Client: The target is an extradiol dioxygenase family protein from Flavobacteriales: MENKFHVSLPCMHIEATENFYNKIIGATIGRKAKNWVDVNLFGHQITFTKSGKFNFEYPNYMFEKTVLPSFHFGVIMDKTEWNNLYEKLKAHIHIDKTLFLYDQNGEHQSYFIKDPNGYVIEFKCFSADNSIFKS

The starting design is a 67-residue minibinder: SPEDLPLTPEERATLIALILKNYGIPDTPEGIAEAEAFMANYRPPYLRELIRIFEKHNAREAAEEAQ

Predicted complex (target, then binder):
């Protein structure tokens, strides 16, 4: 069996989080209870747990003229899947398609959305098939 | 498209109140500003969907408490 990535994250409202990931992003919903829900984000498990009031502000940094939160997560996708998802998410894009590292090792494109907890989610597509871990 | 029309003043006031209640944010000028900053991240169709989600959730909670 291939290993899967898992992360547990607090959320402010289970039903609002579930709706966003399922209906807006198109992720599938796994196990759930009153105070937690599993989300299958394209093959990776996120468990959202109800935490009550909290603030998701994180320091920002700049990468090639784009301001990004220091904490964000996402999925690296092939070009076809990435394009199809973009068309589905257009109305919800927080930071639109941006090309990073033009004509360099690790060249990629990303777009970003913001979920109802304040998490920023990146969907990334590399220009070359083997550049994901290339140094 | 009609879905992209800005929230009416009534819809906006309703959603602010729902955000304060469902996220447990105090009904203060600072809390209202926080709710408004949250809303600014989304387009009207999603904001209207949040109204429906919060209202349905609150109705379910109220029914469970009345048992």

How does it sit?

Consultant: Binder helix 1 meets target Met12 and His13, while helix 2 and the following loop lie against target Lys114 to Pro116. Helix 3 follows the target helix bearing Glu15, Phe20 and Ile24. All structures and binding outcomes here are computed, not measured. Each candidate mutates the best binder so far, the template.

Client: Take arginine in place of Pro26, tryptophan in place of Tyr42 and alanine in place of Arg43, all in loops. Pro26 has no steady contact, Tyr42 hydrogen-bonds to the target's Lys114 and Asp115 backbone, and Arg43 meets target Ala91. True or false: binding changes little.

Consultant: False; predicted binding deteriorates sharply. No reliable pose emerges, and no single mutation can be blamed.

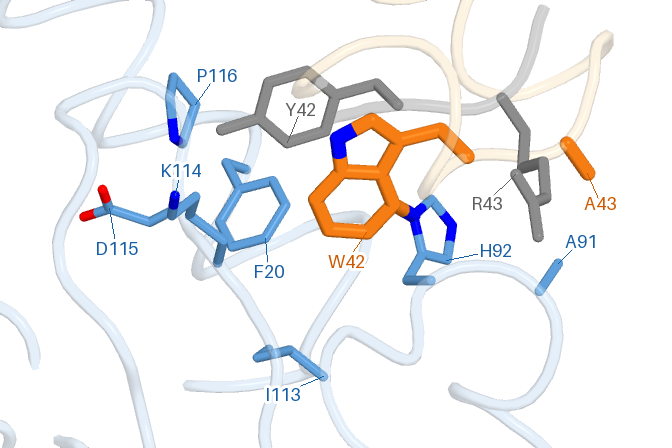
Tryptophan at 42 and alanine at 43 near target Ala91 and Lys114, with old side chains gray, new ones orange and target residues blue. Throughout, dashed lines are the polar contacts of just the one model drawn; the text goes by what most predictions agree on, which may be fewer bonds.

Client: Tyr23, in helix 1, touches target Met12 and His13 and hydrogen-bonds to the target's Pro116 backbone. Is binding better with glutamate in its place?

Consultant: No, it's predicted to be far worse, with no clear placement. Glutamate probably cannot replace the ring's packing.

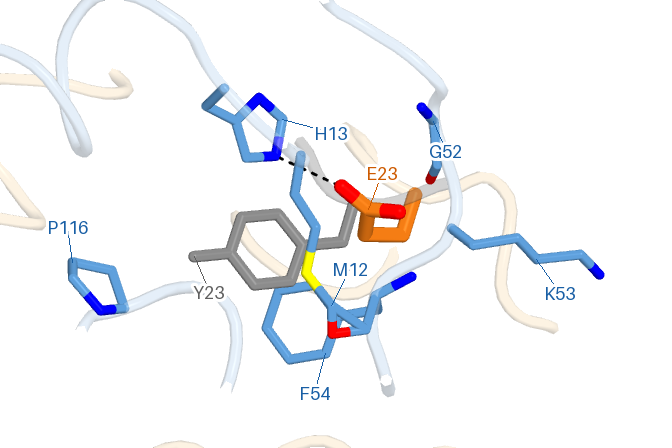
Glutamate in place of Tyr23, near target Met12, His13 and Pro116.

Client: Glu49, in helix 3, grazes target Asn19. Is serine in its place harmful or helpful?

Consultant: Harmful, the prediction suggests. The pose is uncertain, and so faint a contact doesn't explain the loss.

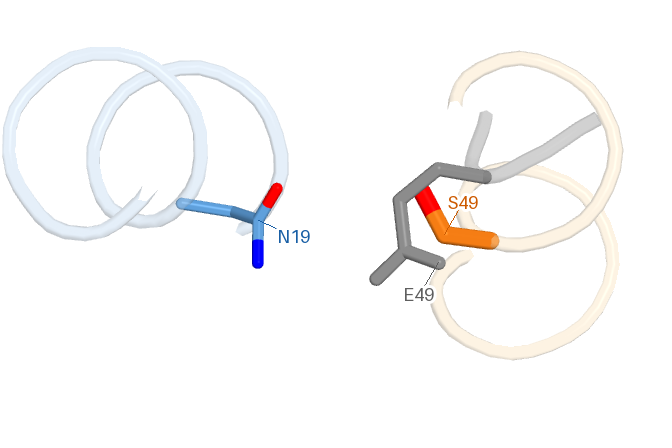
Serine in place of Glu49, near target Asn19.

Client: Would proline in place of Leu5, leucine in place of Phe38 and alanine in place of Glu55 alter binding? Only Phe38, in helix 2, steadily touches the target, at Pro116.

Consultant: Yes, weaker binding is expected, without a settled pose. Lost ring packing could matter, but so could the other mutations.

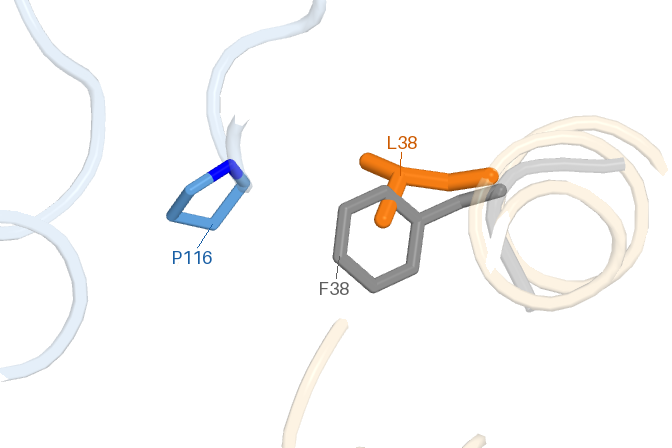
Leucine in place of Phe38, near target Pro116.

Client: Characterise histidine in place of Asn22, glutamine in place of Gly24 and serine in place of Phe54. Asn22 hydrogen-bonds to target His13, Phe54 rests against it, and loop residue Gly24 has no steady partner.

Consultant: Greatly impaired binding, as modelled. With no dependable pose, disrupted packing around target His13 is only a guess.

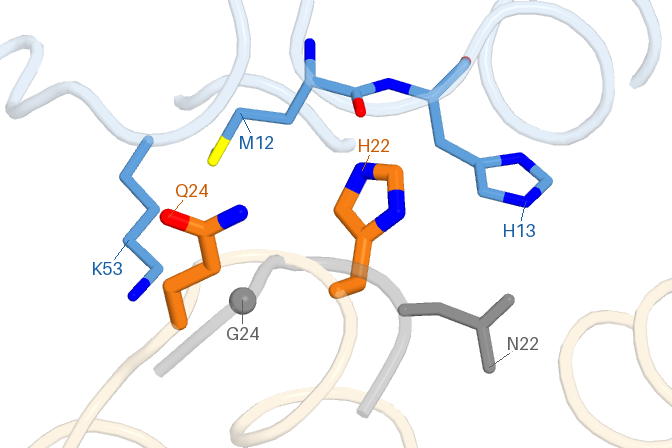
Histidine at 22 and glutamine at 24, overlaid on the template's pose near target Met12 and His13.

Client: Is histidine in place of Glu49, with arginine in place of His57, a gain or a loss? In helix 3, Glu49 brushes target Asn19, while His57 touches target His13 and hydrogen-bonds to target Glu15.

Consultant: A large predicted loss, leaving the placement unresolved. Arginine might seem suited to target Glu15, but its own effect isn't isolated.

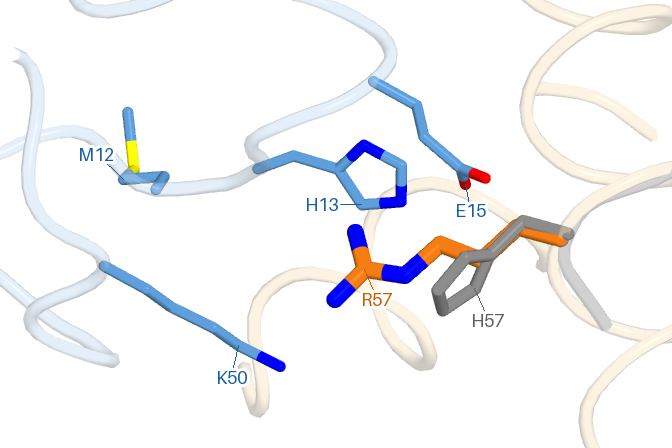
Arginine in place of His57, overlaid on the template's pose near target His13 and Glu15.

Client: Consider glutamate in place of Tyr23, glutamine in place of Tyr42 and valine in place of Tyr46. The first two tyrosines hydrogen-bond to target backbone; Tyr46, in helix 3, covers target Phe20 and Ile24. True or false: binding hardly moves.

Consultant: False; computed binding falls steeply, with no convincing pose. Removing three rings probably strips away too much packing.

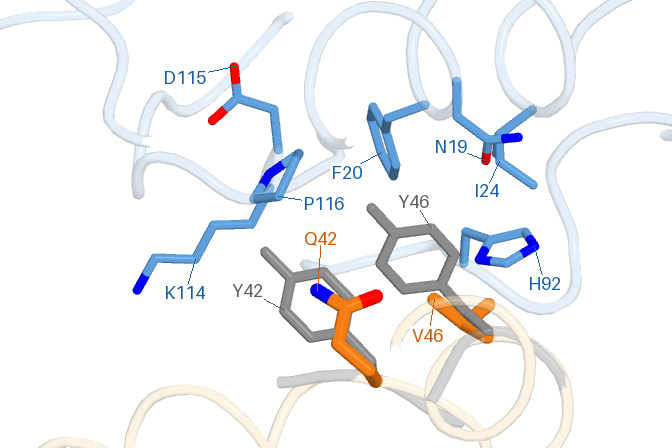
Valine at 46 and glutamine at 42, overlaid on the template's pose near target Phe20, Ile24 and Asp115.

Client: Is binding better with isoleucine in place of Tyr46 and asparagine in place of Arg60? Tyr46 covers that same hydrophobic patch; Arg60, further along helix 3, forms a salt bridge with target Glu15.

Consultant: No, much worse in prediction, and the pose is unclear. Losing the ring, the charge or both may be responsible.

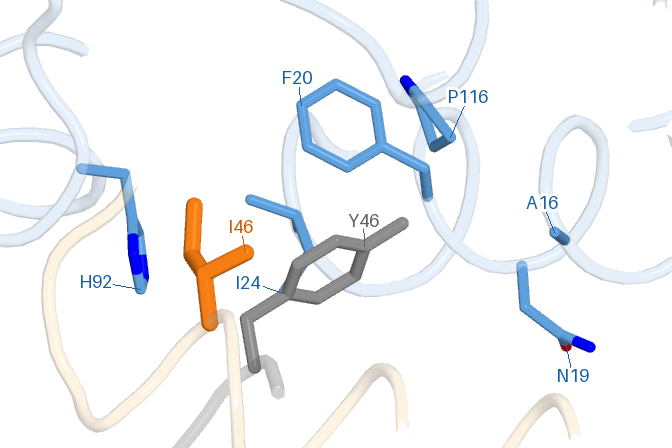
Isoleucine in place of Tyr46, near target Phe20 and Ile24.

Client: In helix 3, take tyrosine in place of His57, alanine in place of Glu61 and aspartate in place of Ala62. His57 meets target His13 and Glu15, Glu61 skims target Lys34, and Ala62 lacks steady contact. Harmful or helpful?

Consultant: Harmful, by prediction. No trustworthy pose shows why, though tyrosine may fit histidine's site poorly.

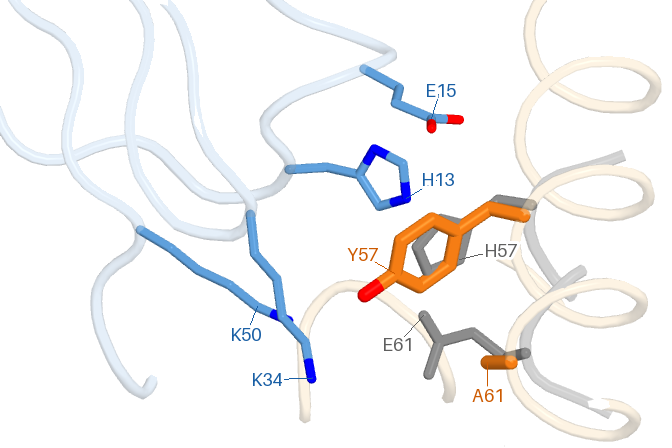
Tyrosine at 57 and alanine at 61, near target His13, Glu15 and Lys34.

Client: Would asparagine in place of Phe54, which leans on target His13 from helix 3, make any difference?

Consultant: Yes, far weaker expected binding, with no firm placement. Serine here also accompanies a loss, suggesting a need for hydrophobic bulk.

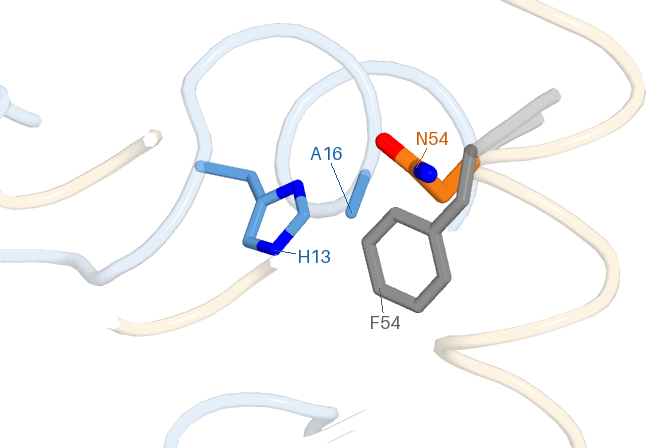
Asparagine in place of Phe54, near target His13 and Ala16.

Client: Characterise glycine in place of Arg43, the loop residue against target Ala91.

Consultant: Improved predicted binding, so this becomes the template. Gly43 only grazes target Ala91 and His92, but binder Tyr42 gains packing against target Phe20 and His92, and binder Tyr46 against target Asn19. Glycine's flexibility may let the loop settle closer, outweighing hydrogen bonds lost by binder Asn22 and His57.

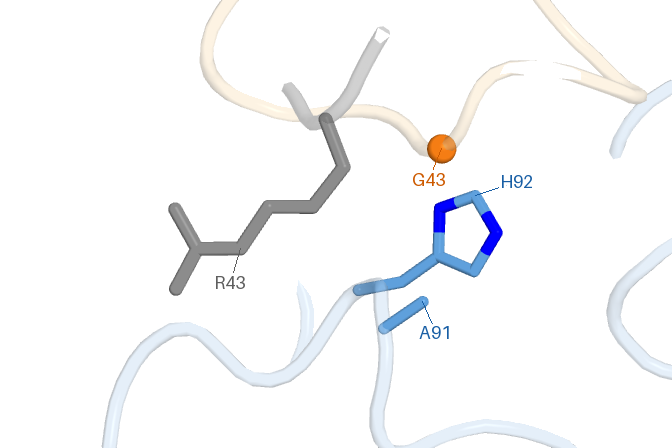
Glycine in place of Arg43, near target Ala91 and His92.

Client: Take aspartate in place of Glu34, tryptophan in place of Tyr42 and arginine in place of Lys56. Glu34, in helix 2, brushes target Lys53; Tyr42 touches target Phe20, His92 and Asp115; Lys56 has no steady partner. True or false: binding stays similar.

Consultant: False; modelled binding deteriorates greatly. Without a credible pose, the cause stays open.

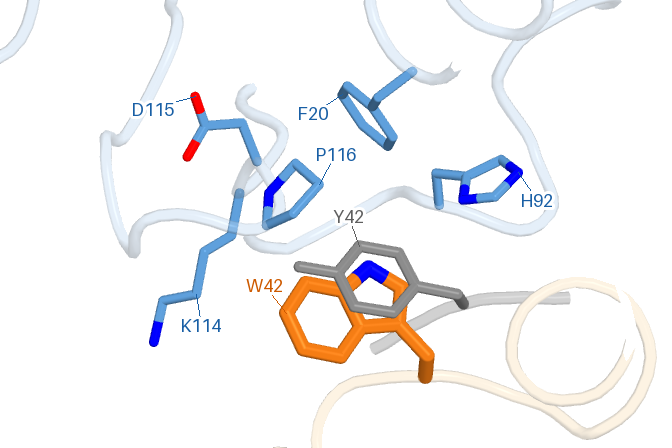
Tryptophan in place of Tyr42, near target Phe20, His92 and Asp115.

Client: Is binding better with lysine in place of Glu36, leucine in place of Phe38 and valine in place of Ile53? Glu36 lacks steady contact, Phe38 meets target Pro116, and Ile53, in helix 3, lies against target Glu15 and Asn19.

Consultant: No, it's computed to be far worse, with placement uncertain. Shrinking two packing residues may loosen the fit.

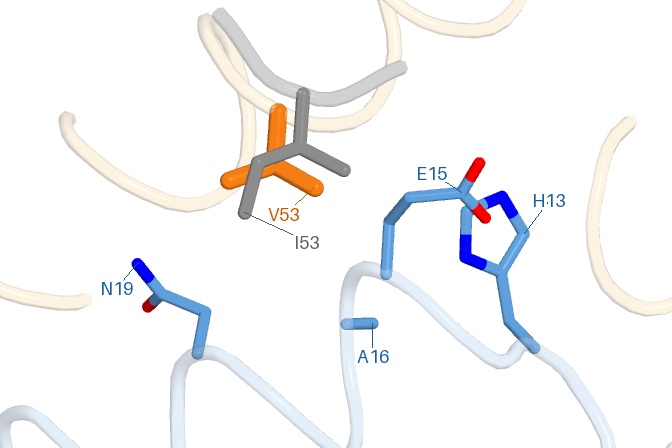
Valine in place of Ile53, near target Glu15 and Asn19.

Client: Consider leucine in place of Phe38, tryptophan in place of Tyr42 and phenylalanine in place of Tyr46. Phe38 and Tyr42 sit as just described; Tyr46 touches target Asn19, Phe20 and Ile24 and hydrogen-bonds to the target's Ala16 backbone. Harmful or helpful?

Consultant: Very helpful, the prediction says, and all three enter the template. Leu38 skims target Gly118. Trp42 contacts target Phe20, Asp115 and Pro116 and hydrogen-bonds to the target's Lys114 backbone. Phe46 nestles against target Phe20, Ile24, His92 and Pro116, and binder Asn41 gains a hydrogen bond to target His94. The new rings may fill this largely hydrophobic patch better together. Leu38 and Trp42 also appear in losing candidates, so context seems important.

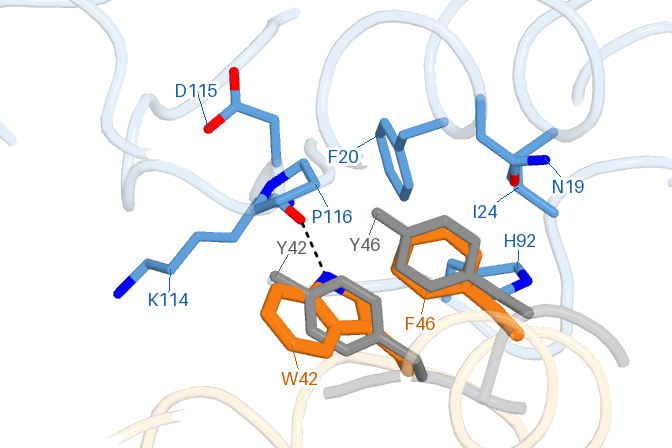
Tryptophan at 42 and phenylalanine at 46, near target Phe20, Ile24 and Pro116.

Client: Would valine in place of Ala35 and aspartate in place of Asn58 change binding? They sit in helices 2 and 3, without steady target contacts.

Consultant: Yes, stronger binding is predicted, and both carry forward. Neither gains a steady contact, though binder Leu38 now meets target Lys114 and binder Tyr23 loses packing against target Pro116. The contacts don't clearly explain the gain.

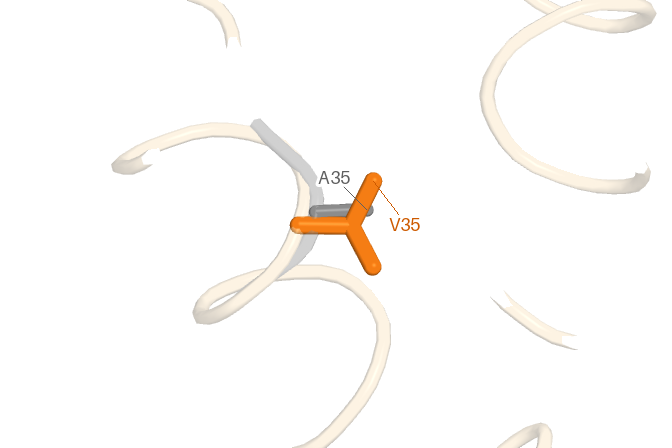
Valine in place of Ala35, with no target residue close enough to draw.

Client: Characterise threonine in place of Asn41, valine in place of Ile53 and lysine in place of Arg60. Asn41, in helix 2, engages target His94 and Lys114; Ile53 touches target Glu15, Ala16 and Asn19; Arg60 now just grazes target Glu15.

Consultant: Severely impaired binding, as computed. Thr41 lacks the bond to target His94, Val53 misses target Ala16, and Lys60 has no steady contact. Those losses may outweigh new polar contacts, including binder Glu49's salt bridge with target Lys23.

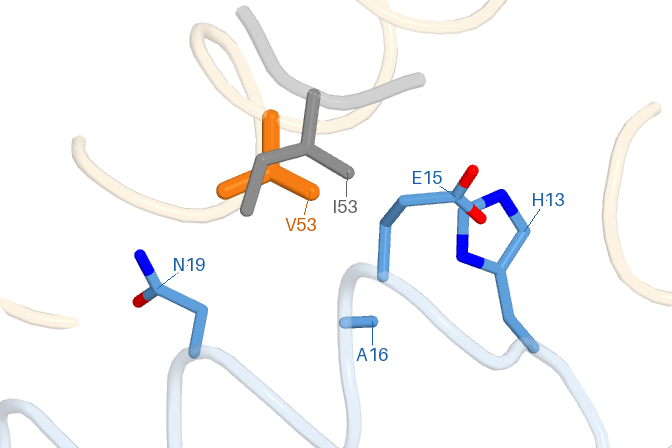
Valine in place of Ile53, near target Glu15, Ala16 and Asn19.

Client: Is tyrosine in place of Trp42, with arginine in place of Gly43, a gain or a loss? Trp42 engages target Lys114 to Pro116, and Gly43's backbone now hydrogen-bonds to target His92.

Consultant: Seemingly a loss in predicted binding. Tyr42 bonds to the target's Lys114 and Asp115 backbone and Arg43 touches target Ala91 and His92, but the hydrogen bonds to target His92 and His94 disappear. The original loop probably fits less well.

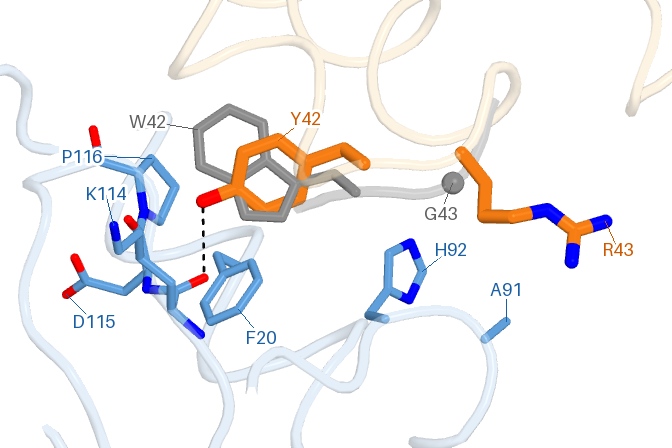
Tyrosine at 42 and arginine at 43, near target Phe20, Ala91 and His92.

Client: Glu49 still only brushes target Asn19. True or false: asparagine in its place changes little.

Consultant: False; predicted binding deteriorates sharply, although Asn49 hydrogen-bonds to target Asn19. Every replacement here removes a negative charge, so attraction to target Lys23 might matter.

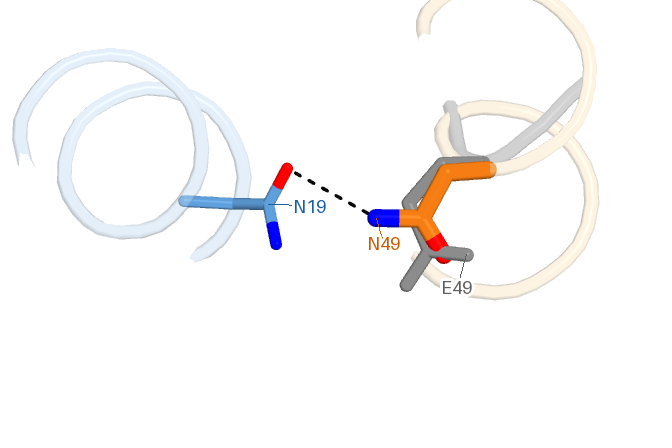
Asparagine in place of Glu49, near target Asn19.

Client: Which design comes out best?

Consultant: The one carrying Val35, Leu38, Trp42, Gly43, Phe46 and Asp58, with a confidently modelled interface and far better predicted binding than the start: SPEDLPLTPEERATLIALILKNYGIPDTPEGIAEVEALMANWGPPFLRELIRIFEKHDAREAAEEAQ

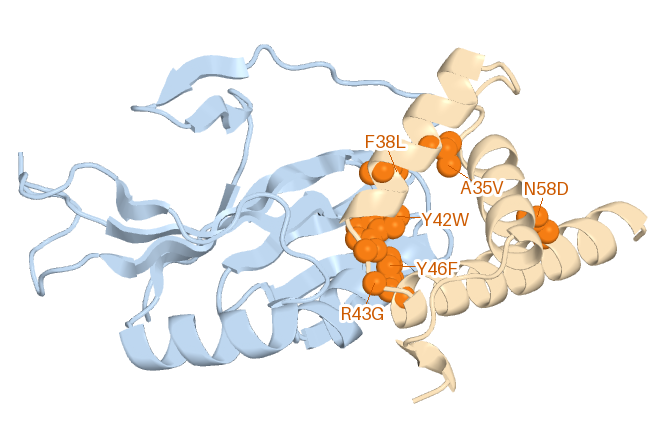
The final complex, target pale blue and binder pale orange, with side chains that differ from the start as orange spheres.

Client: What does this target want from a binder?

Consultant: The predictions favor aromatic rings at binder positions 42 and 46, against target Phe20, Ile24 and Pro116, best as tryptophan and phenylalanine alongside Leu38, with glycine at 43. They favor keeping binder Tyr23 and Phe54 around target Met12 and His13, and glutamate at 49 despite its faint contact. Support for binder Asn41, Ile53 and His57, and for Val35 with Asp58, comes only from combined mutations. They disfavor small or polar replacements for the interface rings at 23 and 54, and trading the charge at 49 for a hydrogen bond.